The surface we are looking at belongs to a universal stress protein. It is built around an exposed, largely hydrophobic strand, flanked by loops and helices, and our 69-residue minibinder covers it by laying its own first strand alongside.

Here is the target: MLKRILIAVDGSDHAHKALEQAVVLAESLKQPASLIIVHVNPSISLNEPALGVDLEARIAEEGQHIIQPVNELLAARSVHYETLLIAGDPVNEICRVAKDRSCDLIVMGTAGKSMLAEIVVGSVSHGVLKHAGCPVITVK

And here is the starting binder: MEENLLASLPTEDGPLYIDQEGKRLTVFSEDPEYLKHKPEIKERIKALFLKAMGDQGLDPDELEFKFVN

Folding the sequences together gives this model.
């Protein structure tokens, strides 16, 4: 039974399609699922503190850009959701949050075609498909 | 959900992948010998998916499963 669904977003059209599909799924259930919307900022590194950068401000600024379309999409919906803005490796952080929050499903977008595979996956979605502790669905 | 999905299910021996093309579900793993040695997991996967489809009102008899070894 799906009670808690993690949706990974990165501002891309693929991620937005995955979010739309996850919302439709959550609304179609006889017992509604709650959503955890996660964005992981991969560009923050150890060297950025040495440059005097306020990491919290950068995470918030980039995160606000990514989360604004989520809030707009969900404003007229009755689904329960929360948003998490995290810095770090996307594969590790997505899998960690899914485990820590006891998510039943991860939904995410996929990037273009792999040259070596007949199945279209991006590097983050491939890593999550491989390493997650719960089922994963990727949406094209 | 879309008819063209790639999903994964974690197991004790690593992930199983499900590539959905319409009504055809292709189940595979990174180890091509895995499903050959685990016939009971084929039946568990089929049963779980057919149950999920029934809960959404879809006809499980319309699905075609292909297990790649």
């Amino acid at each position: 039974m799906l009670k808690r669904i993690l949706i990974a977003v990165d501002g891309s059209d693929h991620a937005h399609k995955a979010l739309e599909q996850a919302v439709v799924l959550a609304e179609s259930l006889k017992q509604p699922a709650s959503l955890i919307i996660v964005h992981v900022n991969p560009s923050i590194s150890l060297n950025e503190p040495a440059l005097g950068v306020d990491l919290e401000a950068r995470i918030a600024e980039e995160g606000q850009h990514i989360i604004q379309p989520v809030n707009e999409l969900l404003a007229a919906r009755s689904v329960h959701y929360e948003t998490l803005l995290i810095a770090g490796d996307p594969v590790n952080e997505i899998c960690r949050v899914a485990k820590d929050r006891s998510c039943d499903l991860i939904v995410m977008g996929t990037a273009g075609k792999s040259m070596l595979a007949e199945i279209v996956v991006g590097s983050v979605s491939h890593g999550v498909l491989k390493h997650a502790g719960c089922p994963v669905i990727t949406v094209k | 959900m879309e008819e063209n999905l790639l999903a994964s299910l974690p197991t004790e021996d690593g992930p199983l992948y499900i590539d959905q093309e319409g009504k055809r579900l292709t189940v595979f793993s990174e180890d091509p010998e895995y499903l050959k040695h685990k016939p009971e997991i084929k039946e568990r996967i089929k049963a779980l998916f057919l149950k999920a489809m029934g809960d959404q009102g879809l006809d499980p008899d319309e699905l075609e499963f292909k297990f790649v070894n």

The binder's Leu6 and Ser8 form backbone hydrogen bonds with the target's Thr138 and Val136, respectively. Each variant makes one edit to the binder and is compared with the running best. All structures and changes in binding come from computation, not experiment.

## Variant 1: Ala7Ile

We begin with Ala7Ile, which is predicted to strengthen binding. This position in the pairing strand rests against the target's Ile137 both before and after. Isoleucine probably covers that hydrophobic neighbour more fully, and its branched shape suits a strand. We carry it forward.

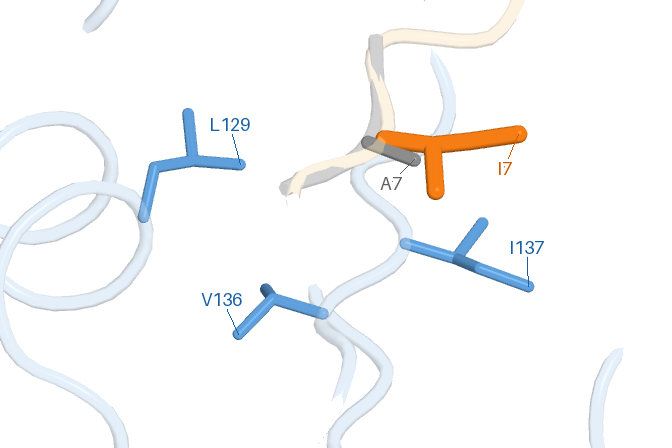
Ala7Ile beside target Leu129, Val136 and Ile137, with the old side chain gray, the new one orange and target residues blue. Throughout, dashed lines are the polar contacts of just the one model drawn; the text goes by what most predictions agree on, which may be fewer bonds.

## Variant 2: Tyr17Leu

With Tyr17Leu, predicted affinity decreases sharply. Tyrosine reaches from the binder's second strand to the target's Leu129, whereas leucine finds no lasting partner. Binder Ile7 also loses target Ile137, and the salt bridge from binder Glu30 to target Lys130 disappears. The ring seems to help seat the wider interface, so tyrosine stays.

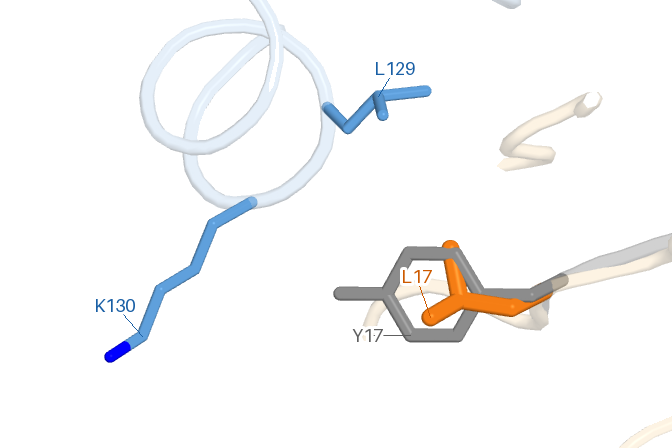
Tyr17Leu with target Leu129 and Lys130.

## Variant 3: Lys51Leu

Next is Lys51Leu, in the binder's first helix, and the modelled interaction gets stronger. Lysine has no consistent target contact here, while leucine settles against the target's Leu2. That new hydrophobic contact may explain the gain, and leucine joins the running best.

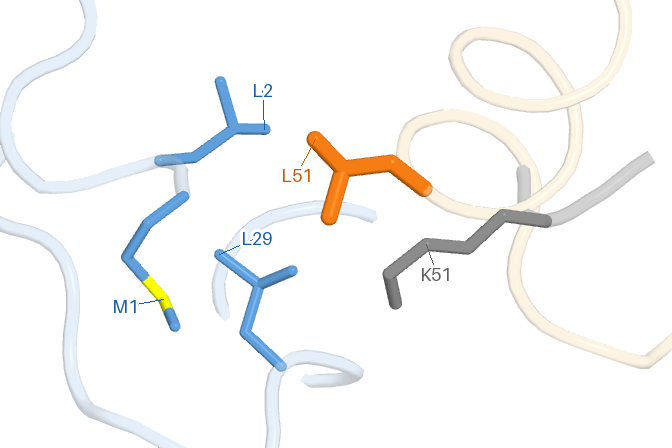
Lys51Leu near target Met1, Leu2 and Leu29, with the old binder laid onto the new pose.

## Variant 4: Pro10Met

Pro10Met is predicted to weaken binding greatly. Proline, in the first strand, nestles against the target's loop at Gly133, Cys134 and Pro135. With methionine, the binder cannot be placed reliably, so we have no new contacts to read. The compact, rigid ring plausibly fits this loop in a way a flexible chain cannot. We keep proline.

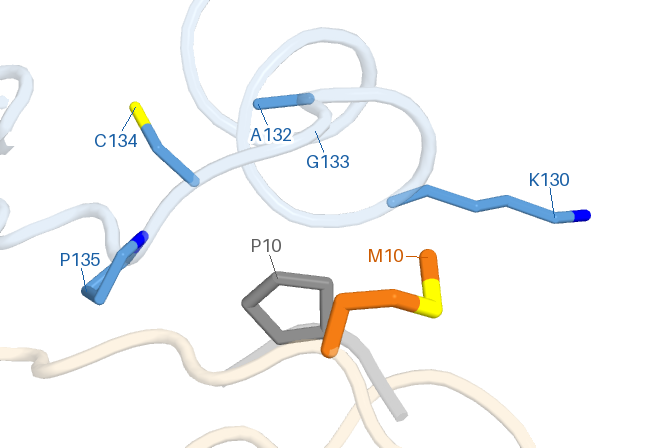
Pro10Met laid onto the earlier design's pose, near target Gly133, Cys134 and Pro135.

## Variant 5: Met53Tyr

Back in the first helix, Met53Tyr increases predicted affinity. Methionine makes no regular contact, and tyrosine only grazes the target's Ile137. Elsewhere, binder Asp19 and Phe28 gain target Ile119, and Phe28 also reaches target Ala117, while binder Asn4 and Leu9 lose their packing against target Lys140 and Pro135. The binder may be settling differently, though the contacts give no clear explanation. Tyrosine is carried forward.

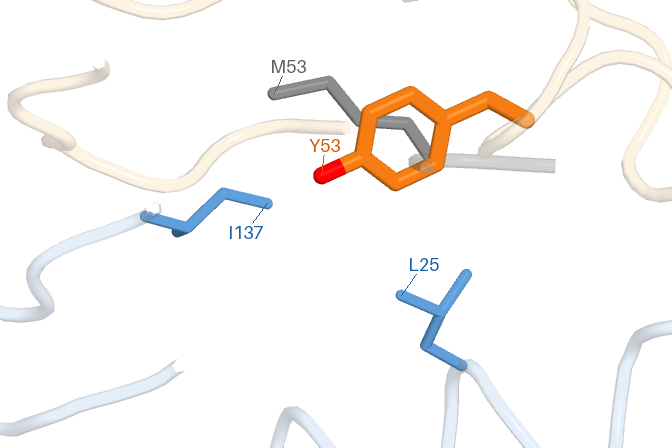
Met53Tyr with target Leu25 and Ile137.

## Variant 6: Leu48Phe

Leu48Phe, in the same helix, is predicted to strengthen binding. Leucine touches only the target's Pro135, but phenylalanine extends to its Leu105 and Ile137 as well. Binder Leu9 also regains target Pro135. The broad ring appears to fill this hydrophobic patch better, and it enters the running best.

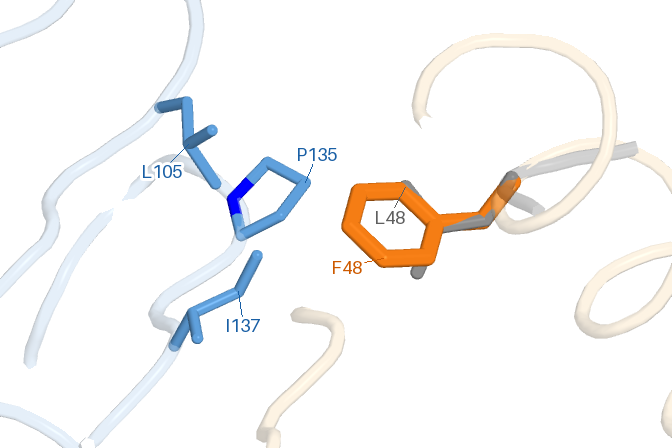
Leu48Phe beside target Leu105, Pro135 and Ile137.

## Variant 7: Asn4Gln

Asn4Gln leaves predicted affinity about where it was. Early in the first strand, asparagine brushes the target's Thr138 and Lys140. Glutamine also reaches target Val139, but just as lightly, so the extra length seems to offer little. The running best keeps asparagine.

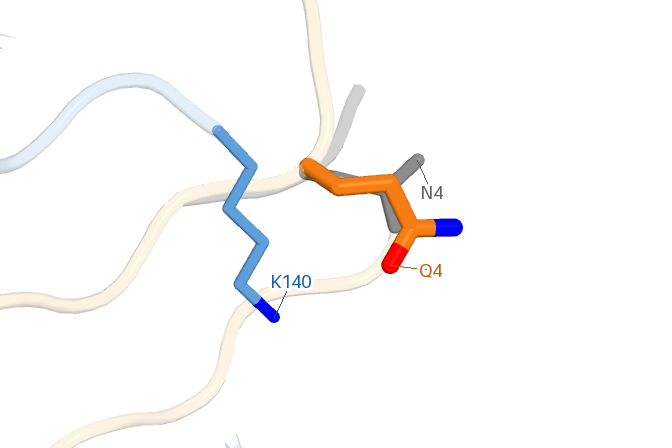
Asn4Gln next to target Lys140.

## Variant 8: Leu6Phe

With Leu6Phe, in the pairing strand, the modelled interaction is essentially unchanged. The ring retains leucine's contact with target Leu129, and the backbone still bonds to target Thr138. Both this residue and binder Phe28 lose target Ile119, at no evident cost. We stay with leucine.

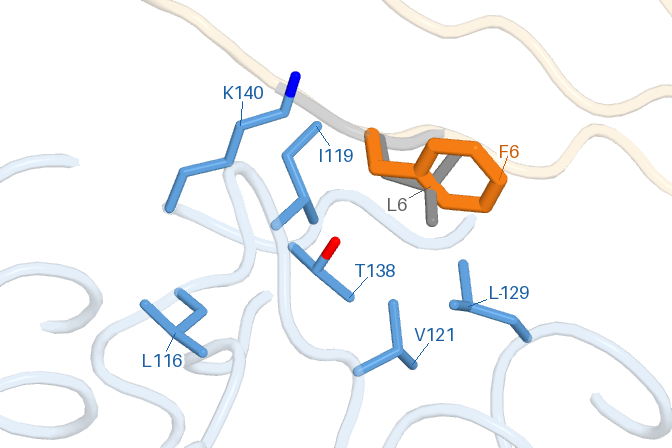
Leu6Phe among target Ile119, Val121, Leu129 and Thr138.

## Variant 9: Asn4Asp

Asn4Asp makes no appreciable difference to predicted binding. You might expect a negative charge to pair with the target's Lys140, but aspartate, like asparagine, only skims that residue and target Thr138. No salt bridge appears, and the edit is set aside.

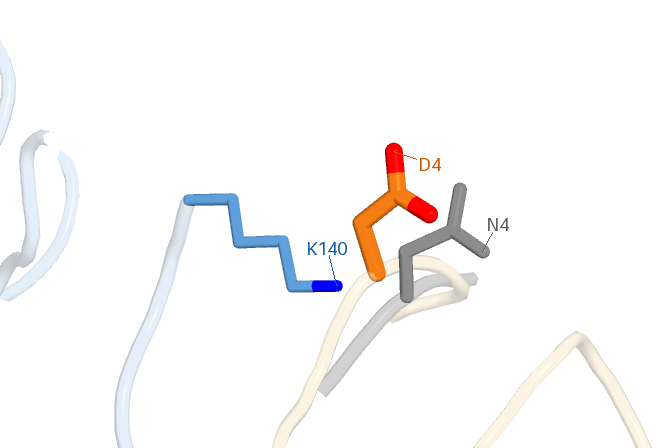
Asn4Asp next to target Lys140.

## Variant 10: Pro15Glu

The modelled interaction gets weaker with Pro15Glu. Proline, in the second strand, lies against the target's Lys130, while glutamate only lightly meets target Leu129, Lys130 and Ala132. Binder Pro10 also loses target Gly133. There are gains, as binder Asn4 adds packing and a backbone hydrogen bond with target Lys140, and binder Tyr53 leans on target Ile137, but they apparently fall short. A snug fit seems more useful here than an opposite charge, and proline remains.

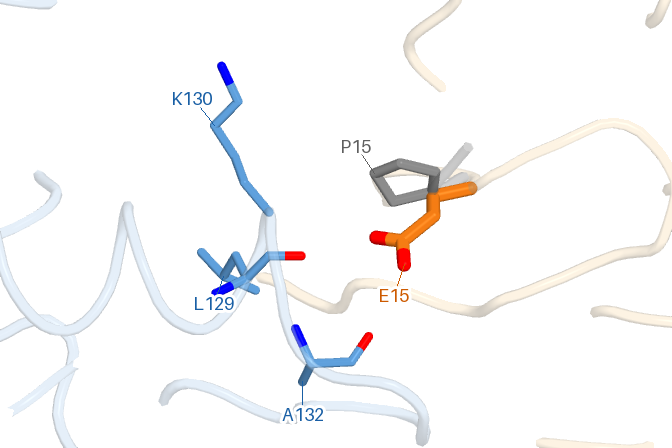
Pro15Glu with target Leu129, Lys130 and Ala132.

## Variant 11: Leu51Val

Predicted affinity holds roughly level with Leu51Val. In the running best, this helix position touches the target's Met1 and Leu2, and valine reaches both too. A smaller side chain seems sufficient but brings no advantage, so leucine stays.

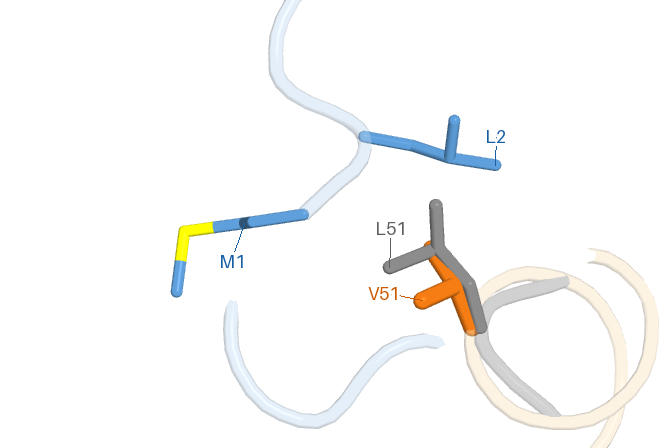
Leu51Val beside target Met1 and Leu2.

## Variant 12: Leu6Val

Leu6Val is predicted to bind about as well as the running best. Valine trades target Ile119 for Val121, keeping target Leu129 and the backbone bonds to target Thr138. Binder Tyr17 also picks up target Lys130. These shifts appear to balance out, and we do not adopt the edit.

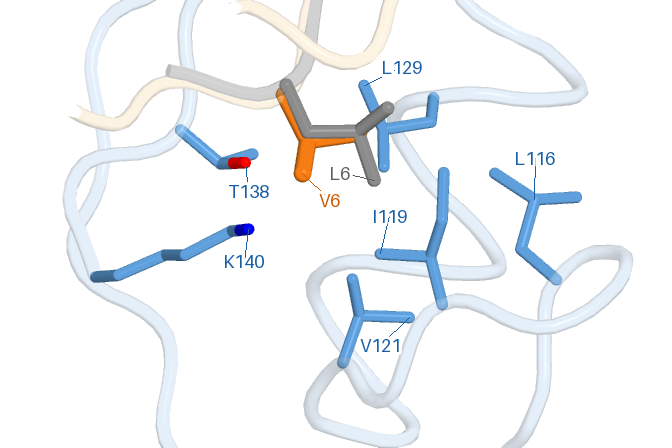
Leu6Val among target Ile119, Val121, Leu129 and Thr138.

## Variant 13: Leu6Met

At the same position, Leu6Met has little effect on predicted affinity. Methionine keeps the target's Leu129 and the bonds to its Thr138, but this residue and binder Phe28 let go of target Ile119, while binder Asn4 gains packing against target Lys140. The preserved backbone pairing may be why this position accepts several hydrophobic shapes. Leucine is retained.

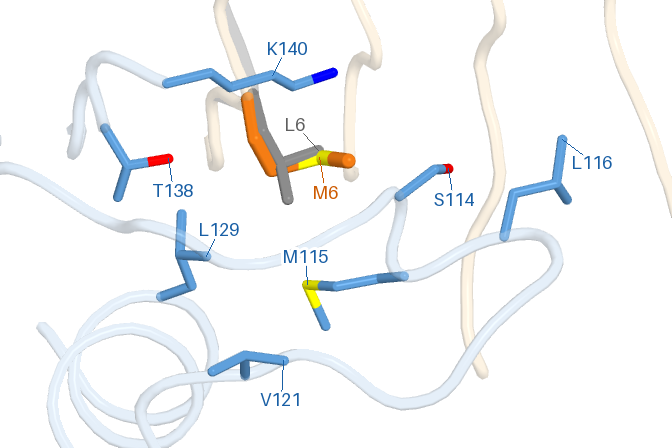
Leu6Met among target Leu116, Val121, Leu129 and Thr138.

## Variant 14: Asp55His

Asp55His, in the first helix, leaves the modelled interaction about as strong as before. Aspartate sits against the target's Leu29 and Lys30 and hydrogen bonds to that lysine's backbone. Histidine keeps only the packing against the lysine, while binder Tyr53 gains target Ile137, perhaps in compensation. We keep aspartate.

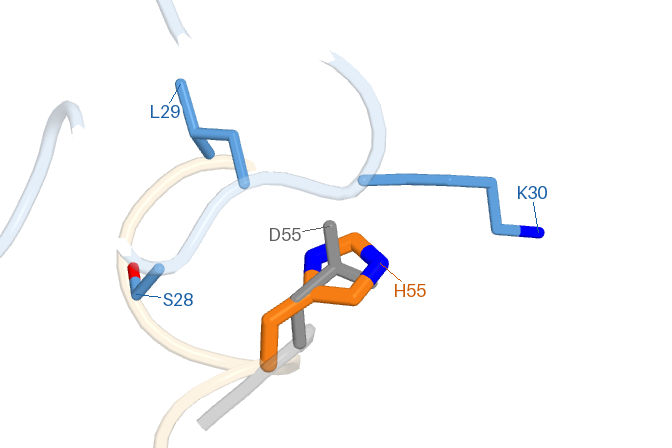
Asp55His near target Ser28, Leu29 and Lys30.

## Variant 15: Leu51Lys

Leu51Lys restores the starting residue, and predicted affinity hardly moves. Unlike before, lysine now lies against the target's Met1 and Leu2, as leucine does, presumably using its hydrocarbon stem. The intervening edits at binder positions 48 and 53 may have seated the helix so that either residue reaches. An edit's value can depend on its surroundings. The running best is unchanged.

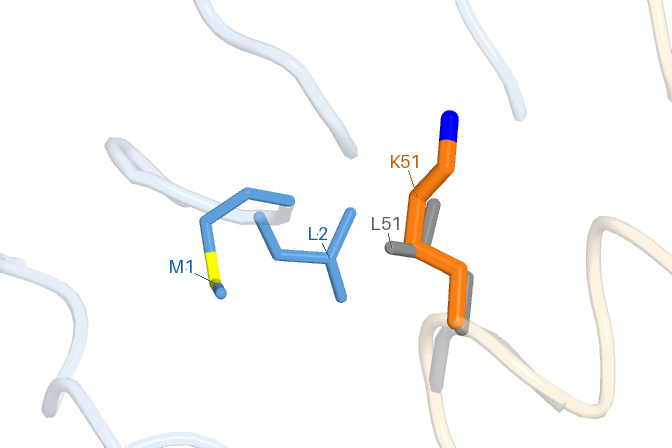
Leu51Lys beside target Met1 and Leu2.

## Variant 16: Phe48Met

Phe48Met is predicted to weaken binding. Methionine holds on to the target's Pro135 but loses its Leu105 and Ile137, leaving the same footprint that leucine had at this helix position. Hydrophobicity alone seems insufficient without the ring's breadth, so phenylalanine stays.

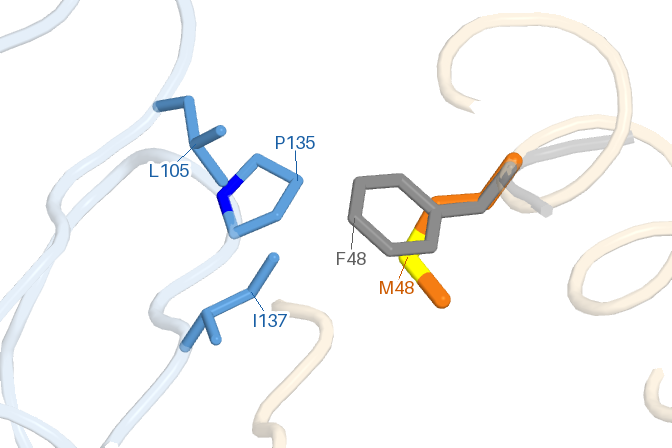
Phe48Met beside target Leu105, Pro135 and Ile137.

## Variant 17: Glu2His

With Glu2His, in the binder's opening loop, predicted binding is much the same. Histidine still touches the target's Gln21, giving up glutamate's hydrogen bond to it and adding contact with target Val139. That looks like an even trade, and glutamate remains.

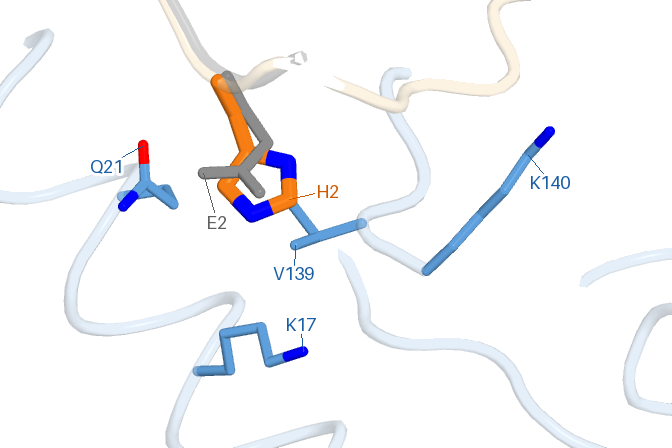
Glu2His with target Lys17, Gln21, Val139 and Lys140.

## What this target wants

The overall best combines Ala7Ile, Leu48Phe, Lys51Leu and Met53Tyr. Its interface is confidently modelled, and it is predicted to bind far more strongly than the start.

Here is its sequence: MEENLLISLPTEDGPLYIDQEGKRLTVFSEDPEYLKHKPEIKERIKAFFLLAYGDQGLDPDELEFKFVN

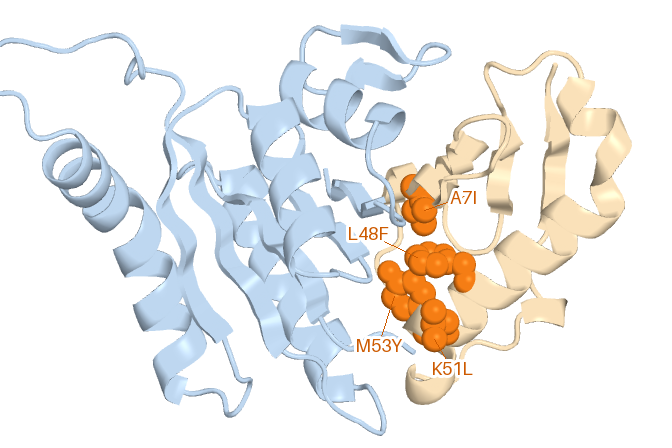
The final complex, with the target pale blue, the binder pale orange and side chains that differ from the start as orange spheres.

So the predictions favor a binder strand paired with the target's Val136 and Thr138, with close hydrophobic packing around it. On the binder, that means isoleucine at 7 against target Ile137, phenylalanine at 48 across target Leu105, Pro135 and Ile137, and tyrosine at 17 over target Leu129. They also favor compact prolines at 10 and 15, and tyrosine at 53, which rests on target Leu25 in the final model, although the reason for its benefit is uncertain.

Other binder positions look more forgiving. Position 6 accepts several hydrophobic side chains, 51 takes leucine, valine or lysine in the final setting, and the edits tried at 2, 4 and 55 change little. What the predictions advise against is swapping the rings at 17 and 48 for slimmer side chains, or the prolines at 10 and 15 for long, flexible ones.